Client: A leucine sits where one of the target's helices gives way to a loop, and I want a minibinder for the surface around it. The target is an abortive infection family protein from Bacillus.

Target sequence: MVVIRLPLNDEIAVAISQVVNDATPVPTRKPSHADIESLVYRYKLVDGDPNLHGYSYGKAKRVNAILNWAIEYDLDAGEAFISALLSQIKGLGGFRQESPNYVGEEAIQNLKSSFEGEGISLASDGTVTPIVLDNFTDIEVEKFLEAYIRRAKKGASDAALLAGTSKDLLESVAAHVITRMLGNYPQKNFPTLLGLAFHLLGLSTPSTEGSNPLTKRLEISLYELGCAINNIRNKQGTGHGRPFLSNISNVEAKAAIESMGIISEYLLSKLIEKT

Starting binder: GISFQEADFRLLQYMAYLRRTSPPRERRKLRKVIDAFLRFLGYDYEYMTEDELDENEADIEDYIDELDDGDARRRLHRLLRDFFNEARREVRAR

Structure prediction before any mutation:
Amino acid sequence: MVVIRLPLNDEIAVAISQVVNDATPVPTRKPSHADIESLVYRYKLVDGDPNLHGYSYGKAKRVNAILNWAIEYDLDAGEAFISALLSQIKGLGGFRQESPNYVGEEAIQNLKSSFEGEGISLASDGTVTPIVLDNFTDIEVEKFLEAYIRRAKKGASDAALLAGTSKDLLESVAAHVITRMLGNYPQKNFPTLLGLAFHLLGLSTPSTEGSNPLTKRLEISLYELGCAINNIRNKQGTGHGRPFLSNISNVEAKAAIESMGIISEYLLSKLIEKT
Amino acid sequence: GISFQEADFRLLQYMAYLRRTSPPRERRKLRKVIDAFLRFLGYDYEYMTEDELDENEADIEDYIDELDDGDARRRLHRLLRDFFNEARREVRAR
């Protein structure tokens, strides 16, 4: 099972702390303080847990403090922690209405809203997926592409492949460029699609010189790198809904994902300049 | 002549320019031109006969002829002809 890396920010920290809260005077809800503490040790967040330093905070206040510490001092650990925490809540029935651990519709809606700002869709059953971009205005699409770009630049593999696995991030950005400039885009292979996006933005490819001779080599290099990344993905059989198979090293996978983010950011920035 | 990619580049740039600068009524007509061309680009045209290429060119030209701007019509016809001449050259070379 592939665990999607969840983003963490101040709004998400608040929403997460609310779903672990015990409602007074109702029975104690799982996960327990012991369950939370186990995750704190597992993800090395001890320094940020007030209850391990002489305080007796309730679960909501405890988790909020842990997450605020993680945002400041170890964001990667905080993101891994909330991913595990929500998976545990789902397994304990927190998203099932008939469960004694059900967190409530309002708490689930608040959590869904907090993740939408970072390009993540949370279903009512606790299932996490990247947001499908087909239903948004051009401005909303660009906002969510920027969120995916930020996560891809950090090496988050789930940000490299958009909802439904039919398009990776770079392919989606290229299609968006063409659609913004022409109103539609063709059903075509990746190198052609990327080349059309580059050409519309006045960027050089190996076959065609763009508008700026000073950046020509950079532009061609970005195009070639984008094609190389896509070729690796295709030859690894990523039609199984995964960005890269395990038979390339972690170094190559990380470089490919981060480079995808860099190229996507370059294209989106150039598009914004032209509009 | 010019390469296939150069013909493609020139045509796409001009279509994008016209979409950005044309009034709303003209943009609606231009949308038909762009959509028809992008639909053609979605085909595997390297496997078409020259007659099929000629038919596709003529269909797109009919949409170009609906534009009000005479200069845009003339330039789009020229750029489209250049593109399809390169496409025919590639089909003949097979």

Consultant: That is Leu182, and the binder's first two helices meet it through Arg19, Ile34 and Leu38. Here, residues numbered up to 94 are the binder's, and higher ones are the target's. Both the structures and the effects on binding are computed, not measured. Each candidate is compared with the parent, the best design so far.

Client: What does Met15→Ile do?

Consultant: It comes out behind in the prediction. Met15 only grazes Leu182, yet with isoleucine the binder cannot be placed reliably. A stiffer, branched side chain may fit less well than flexible methionine.

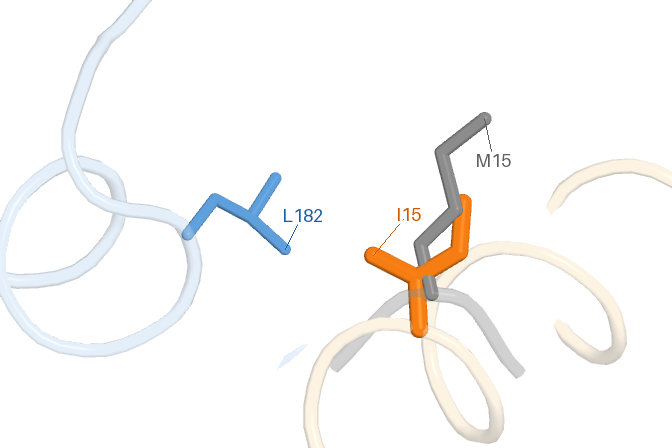
Met15→Ile beside Leu182, with the old side chain gray, the new one orange and the target blue. Dashes in these pictures mark polar contacts in a single prediction; some don't hold up in repeat predictions, and the text doesn't count them.

Client: And Gln5→Ser?

Consultant: Predicted binding is about the same. The shorter serine gives up glutamine's contact with Ser207, and Gln13 loses a hydrogen bond to the Leu200 backbone. Phe4 now meets Thr192, which may compensate.

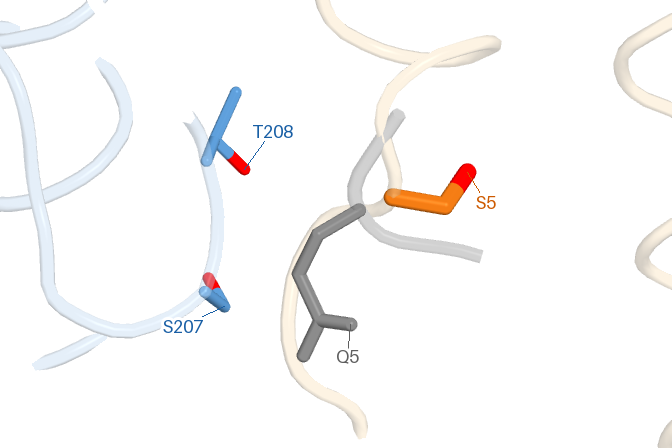
Gln5→Ser near target Ser207 and Thr208.

Client: How about Tyr43→Trp?

Consultant: It comes out level in the prediction. Tyr43, in a loop, hydrogen-bonds to Lys188 through its own backbone. Tryptophan only brushes that lysine, so the larger ring appears to add nothing.

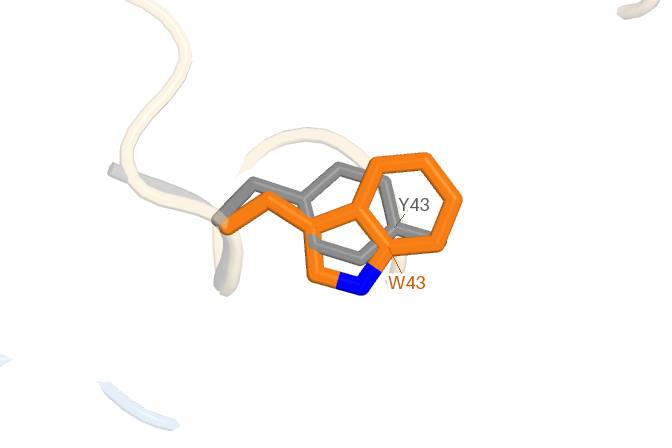
Tyr43→Trp on the binder.

Client: What about Leu38→Pro with Asp44→Ile?

Consultant: This candidate is predicted to bind far more weakly. In the parent, Leu38 lies against Leu182, Asn184, Tyr185 and Pro186, while Asp44 skims Lys188; the candidate has no dependable placement. Proline lacks the backbone hydrogen a helix needs and may disrupt the second helix, but the two changes cannot be separated.

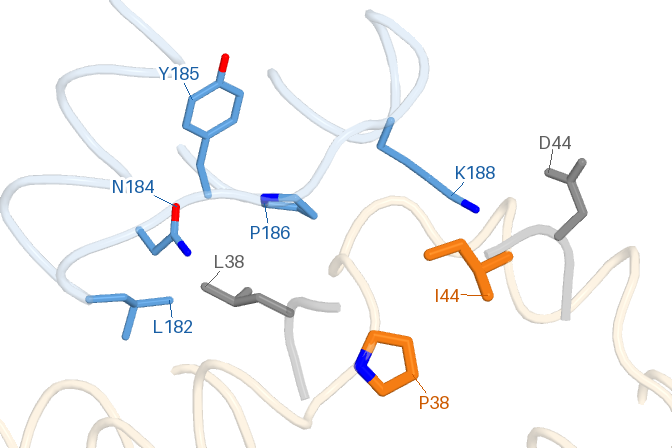
Leu38→Pro and Asp44→Ile laid onto the parent's pose, near target Leu182, Pro186 and Lys188.

Client: What happens with Phe9→Arg?

Consultant: It is predicted to strengthen binding, and this candidate becomes the parent. Phenylalanine rests on His199 and Thr208. Arginine keeps the His199 contact, and Asp8 gains a hydrogen bond to that histidine, although Gln13 loses its bond to Leu200. Removing the ring may let the first helix settle differently.

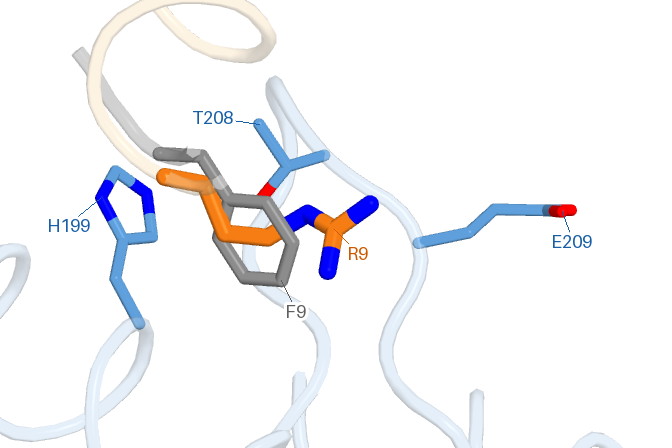
Phe9→Arg near target His199, Thr208 and Glu209.

Client: And Arg31→Gln?

Consultant: It comes out ahead in the prediction and is carried forward. Arginine has no lasting target contact from this spot on the second helix, whereas glutamine hydrogen-bonds to the Leu182 backbone. Its shorter amide side chain seems to have a suitable reach, outweighing Leu12's lost contact with Leu196.

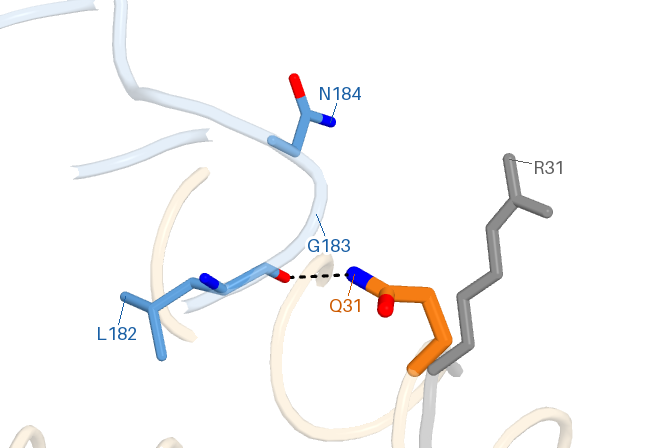
Arg31→Gln near target Leu182, Gly183 and Asn184.

Client: How does Ala16→Val with Asp35→Ser fare?

Consultant: It falls far behind in the prediction. Alanine touches Met181, and valine reaches Leu182 too, but serine loses aspartate's hydrogen bond to Asn184. Gln5 also leaves Ser207, and Gln13 loses its bond to the His199 backbone. Crowding by valine, the missing aspartate, or both could be responsible.

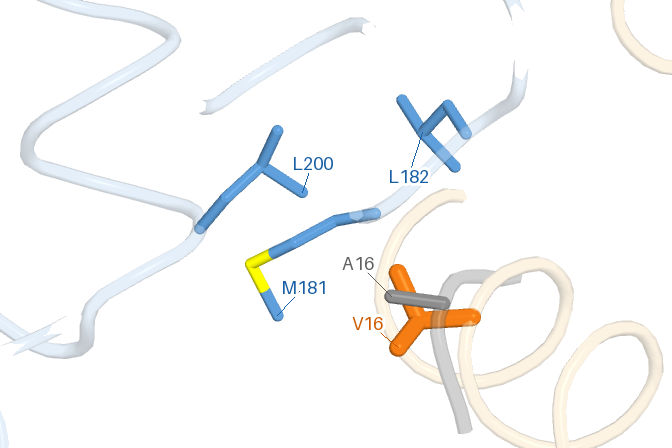
Ala16→Val near target Met181, Leu182 and Leu200.

Client: What about Gly42→Thr with Asp44→Gln?

Consultant: The prediction hardly moves. Threonine rests against Pro186, which glycine only skims, while glutamine gives up aspartate's salt bridge with Lys188. The gain and the loss may cancel.

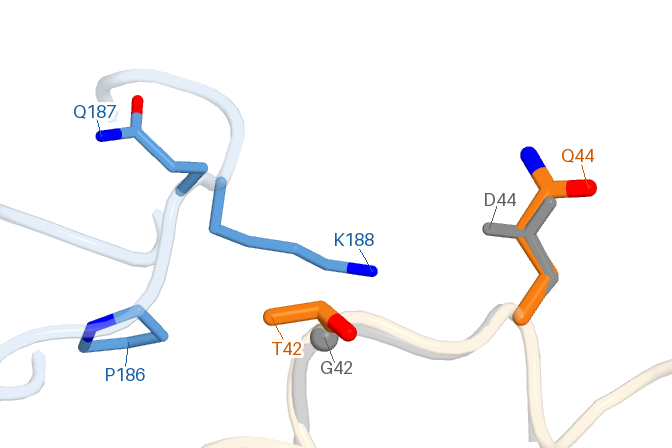
Gly42→Thr and Asp44→Gln near target Pro186, Gln187 and Lys188.

Client: And Tyr43→Ser?

Consultant: This candidate is predicted to bind more tightly and takes over as parent. The hydrogen bond from residue 43's backbone to Lys188 survives, as it needs no ring, while Asp44 loses its salt bridge. Those contacts don't explain the gain; perhaps a small polar residue suits the loop.

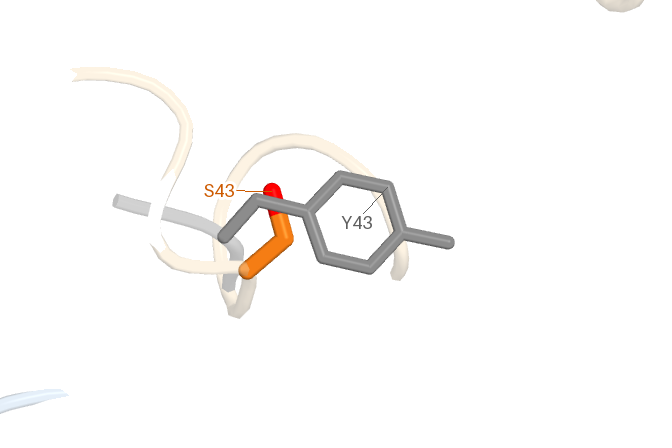
Tyr43→Ser on the binder.

Client: What does Glu26→Gln do?

Consultant: It leaves predicted binding essentially unchanged. Neither side chain holds a contact with the target, and a hydrogen bond gained between Asp35 and Asn184 brings no evident benefit.

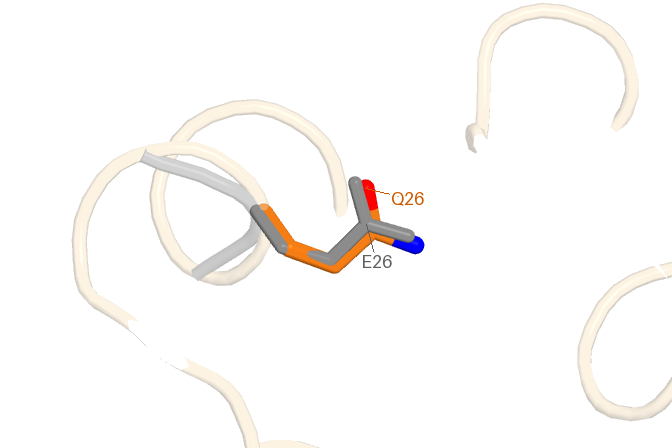
Glu26→Gln on the binder.

Client: How about Arg9→Asn?

Consultant: That is predicted to weaken binding. Both residues lie against His199 and Thr208, so the contacts offer no reason. Asparagine is a poorer helix former, which could matter here.

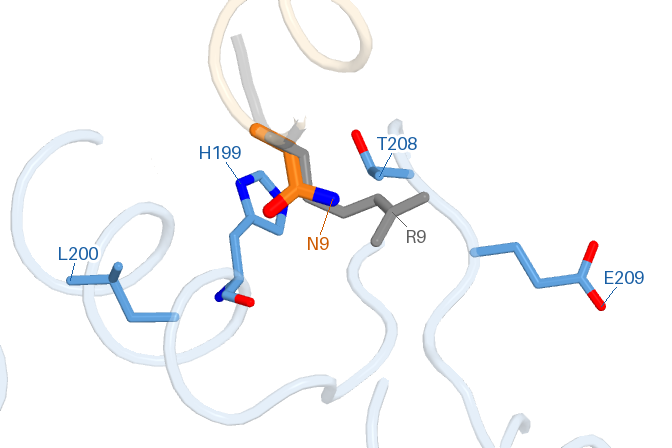
Arg9→Asn near target His199, Leu200, Thr208 and Glu209.

Client: And Arg9→Ala with Tyr47→Asp?

Consultant: The pair comes out even with the parent in the prediction, so Arg9 stays. Alanine keeps His199 but loses Thr208, and loop position 47 has no stable target contact either way. Alanine, like arginine, favors helices, so that may matter more than charge, though the second change clouds the comparison.

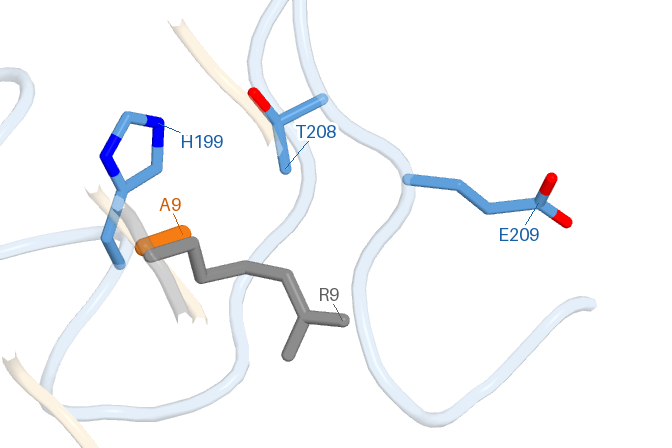
Arg9→Ala near target His199, Thr208 and Glu209.

Client: What happens with Leu12→Tyr?

Consultant: Binding is predicted to be much weaker. Leucine sits against Leu200 in this parent; tyrosine meets Leu196 instead, and Leu38 comes off Leu182. The larger, polar-tipped ring probably fits poorly among these leucines and shifts the neighboring helix.

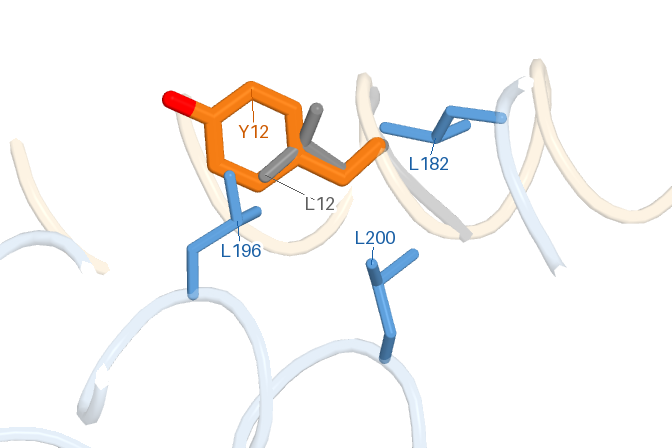
Leu12→Tyr near target Leu182, Leu196 and Leu200.

Client: And Leu38→Phe?

Consultant: It is predicted to bind about as tightly as the parent, so leucine stays. Phenylalanine keeps Leu182, Asn184, Tyr185 and Pro186 and also reaches Ile178. This patch seems to accept a larger hydrophobic group without rewarding it.

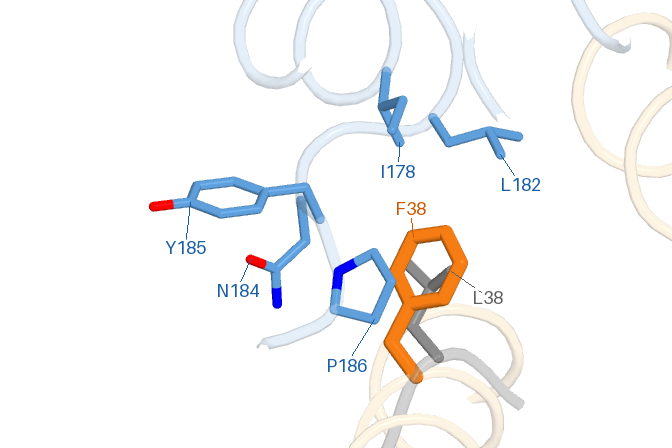
Leu38→Phe near target Ile178, Leu182, Asn184, Tyr185 and Pro186.

Client: What about Gln5→Phe?

Consultant: The prediction shows no real difference. Phenylalanine leans on Ser207 as glutamine does. Since serine is also neutral here, the position looks permissive.

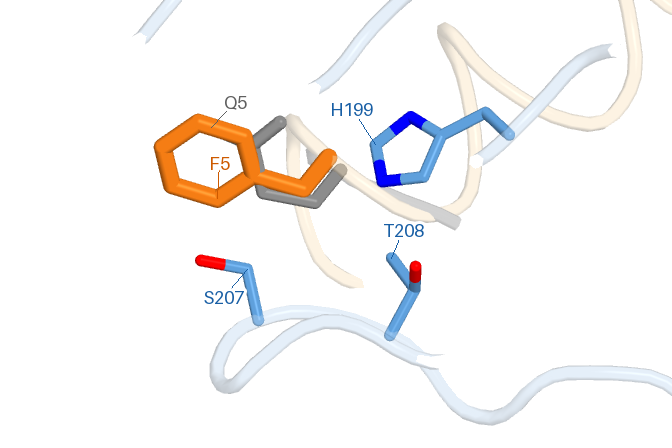
Gln5→Phe near target His199, Ser207 and Thr208.

Client: How does Val33→Phe with Ala93→Arg fare?

Consultant: It comes out ahead in the prediction, and both changes are kept. Neither position, in the second and fourth helices respectively, engages the target steadily before or after, but Met15 now settles against Leu182. The effect may be indirect, through the binder's fold, and neither change can take the credit alone.

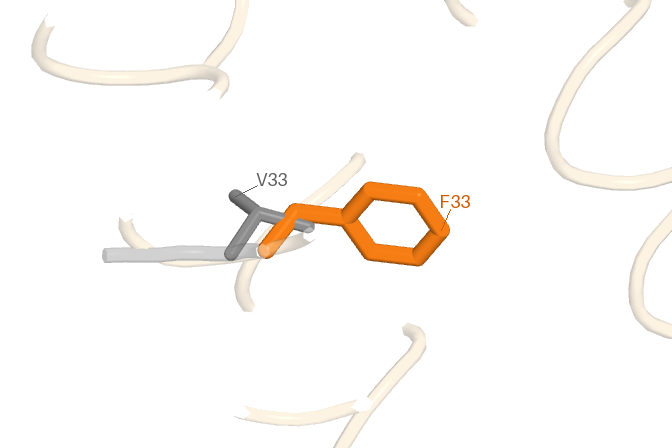
Val33→Phe on the binder.

Client: Which design is best overall?

Consultant: The one carrying Phe9→Arg, Arg31→Gln, Val33→Phe, Tyr43→Ser and Ala93→Arg. It is predicted to bind far more tightly than the start, with a confidently modelled interface.

Its sequence: GISFQEADRRLLQYMAYLRRTSPPRERRKLQKFIDAFLRFLGSDYEYMTEDELDENEADIEDYIDELDDGDARRRLHRLLRDFFNEARREVRRR

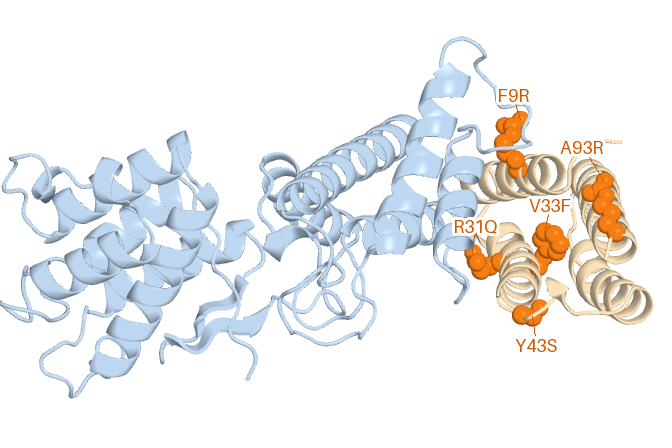
The final complex, with the target pale blue, the binder pale orange and side chains that differ from the start as orange spheres.

Client: So what does this target want from a binder?

Consultant: The predictions favor a closely fitted hydrophobic center over Met181, Leu182, Leu196 and Leu200. The binder supplies it with Leu12, a flexible Met15, a small Ala16, Ile34, Leu41, and leucine or phenylalanine at 38.

Around that center they favor polar partners: Gln31 for the Leu182 backbone, Asp8 for His199, and a small Ser43 whose backbone meets Lys188. In the final model, Glu46 also pairs with that lysine, while Ser3 and Glu6 bond to the backbone of Ser207 and Glu209. Position 9 suits a helix-friendly residue such as arginine, and position 5 is forgiving.

They argue against tyrosine at 12, isoleucine at 15 and asparagine at 9. Proline at 38 and valine at 16 are also suspect, though each appears only alongside another change.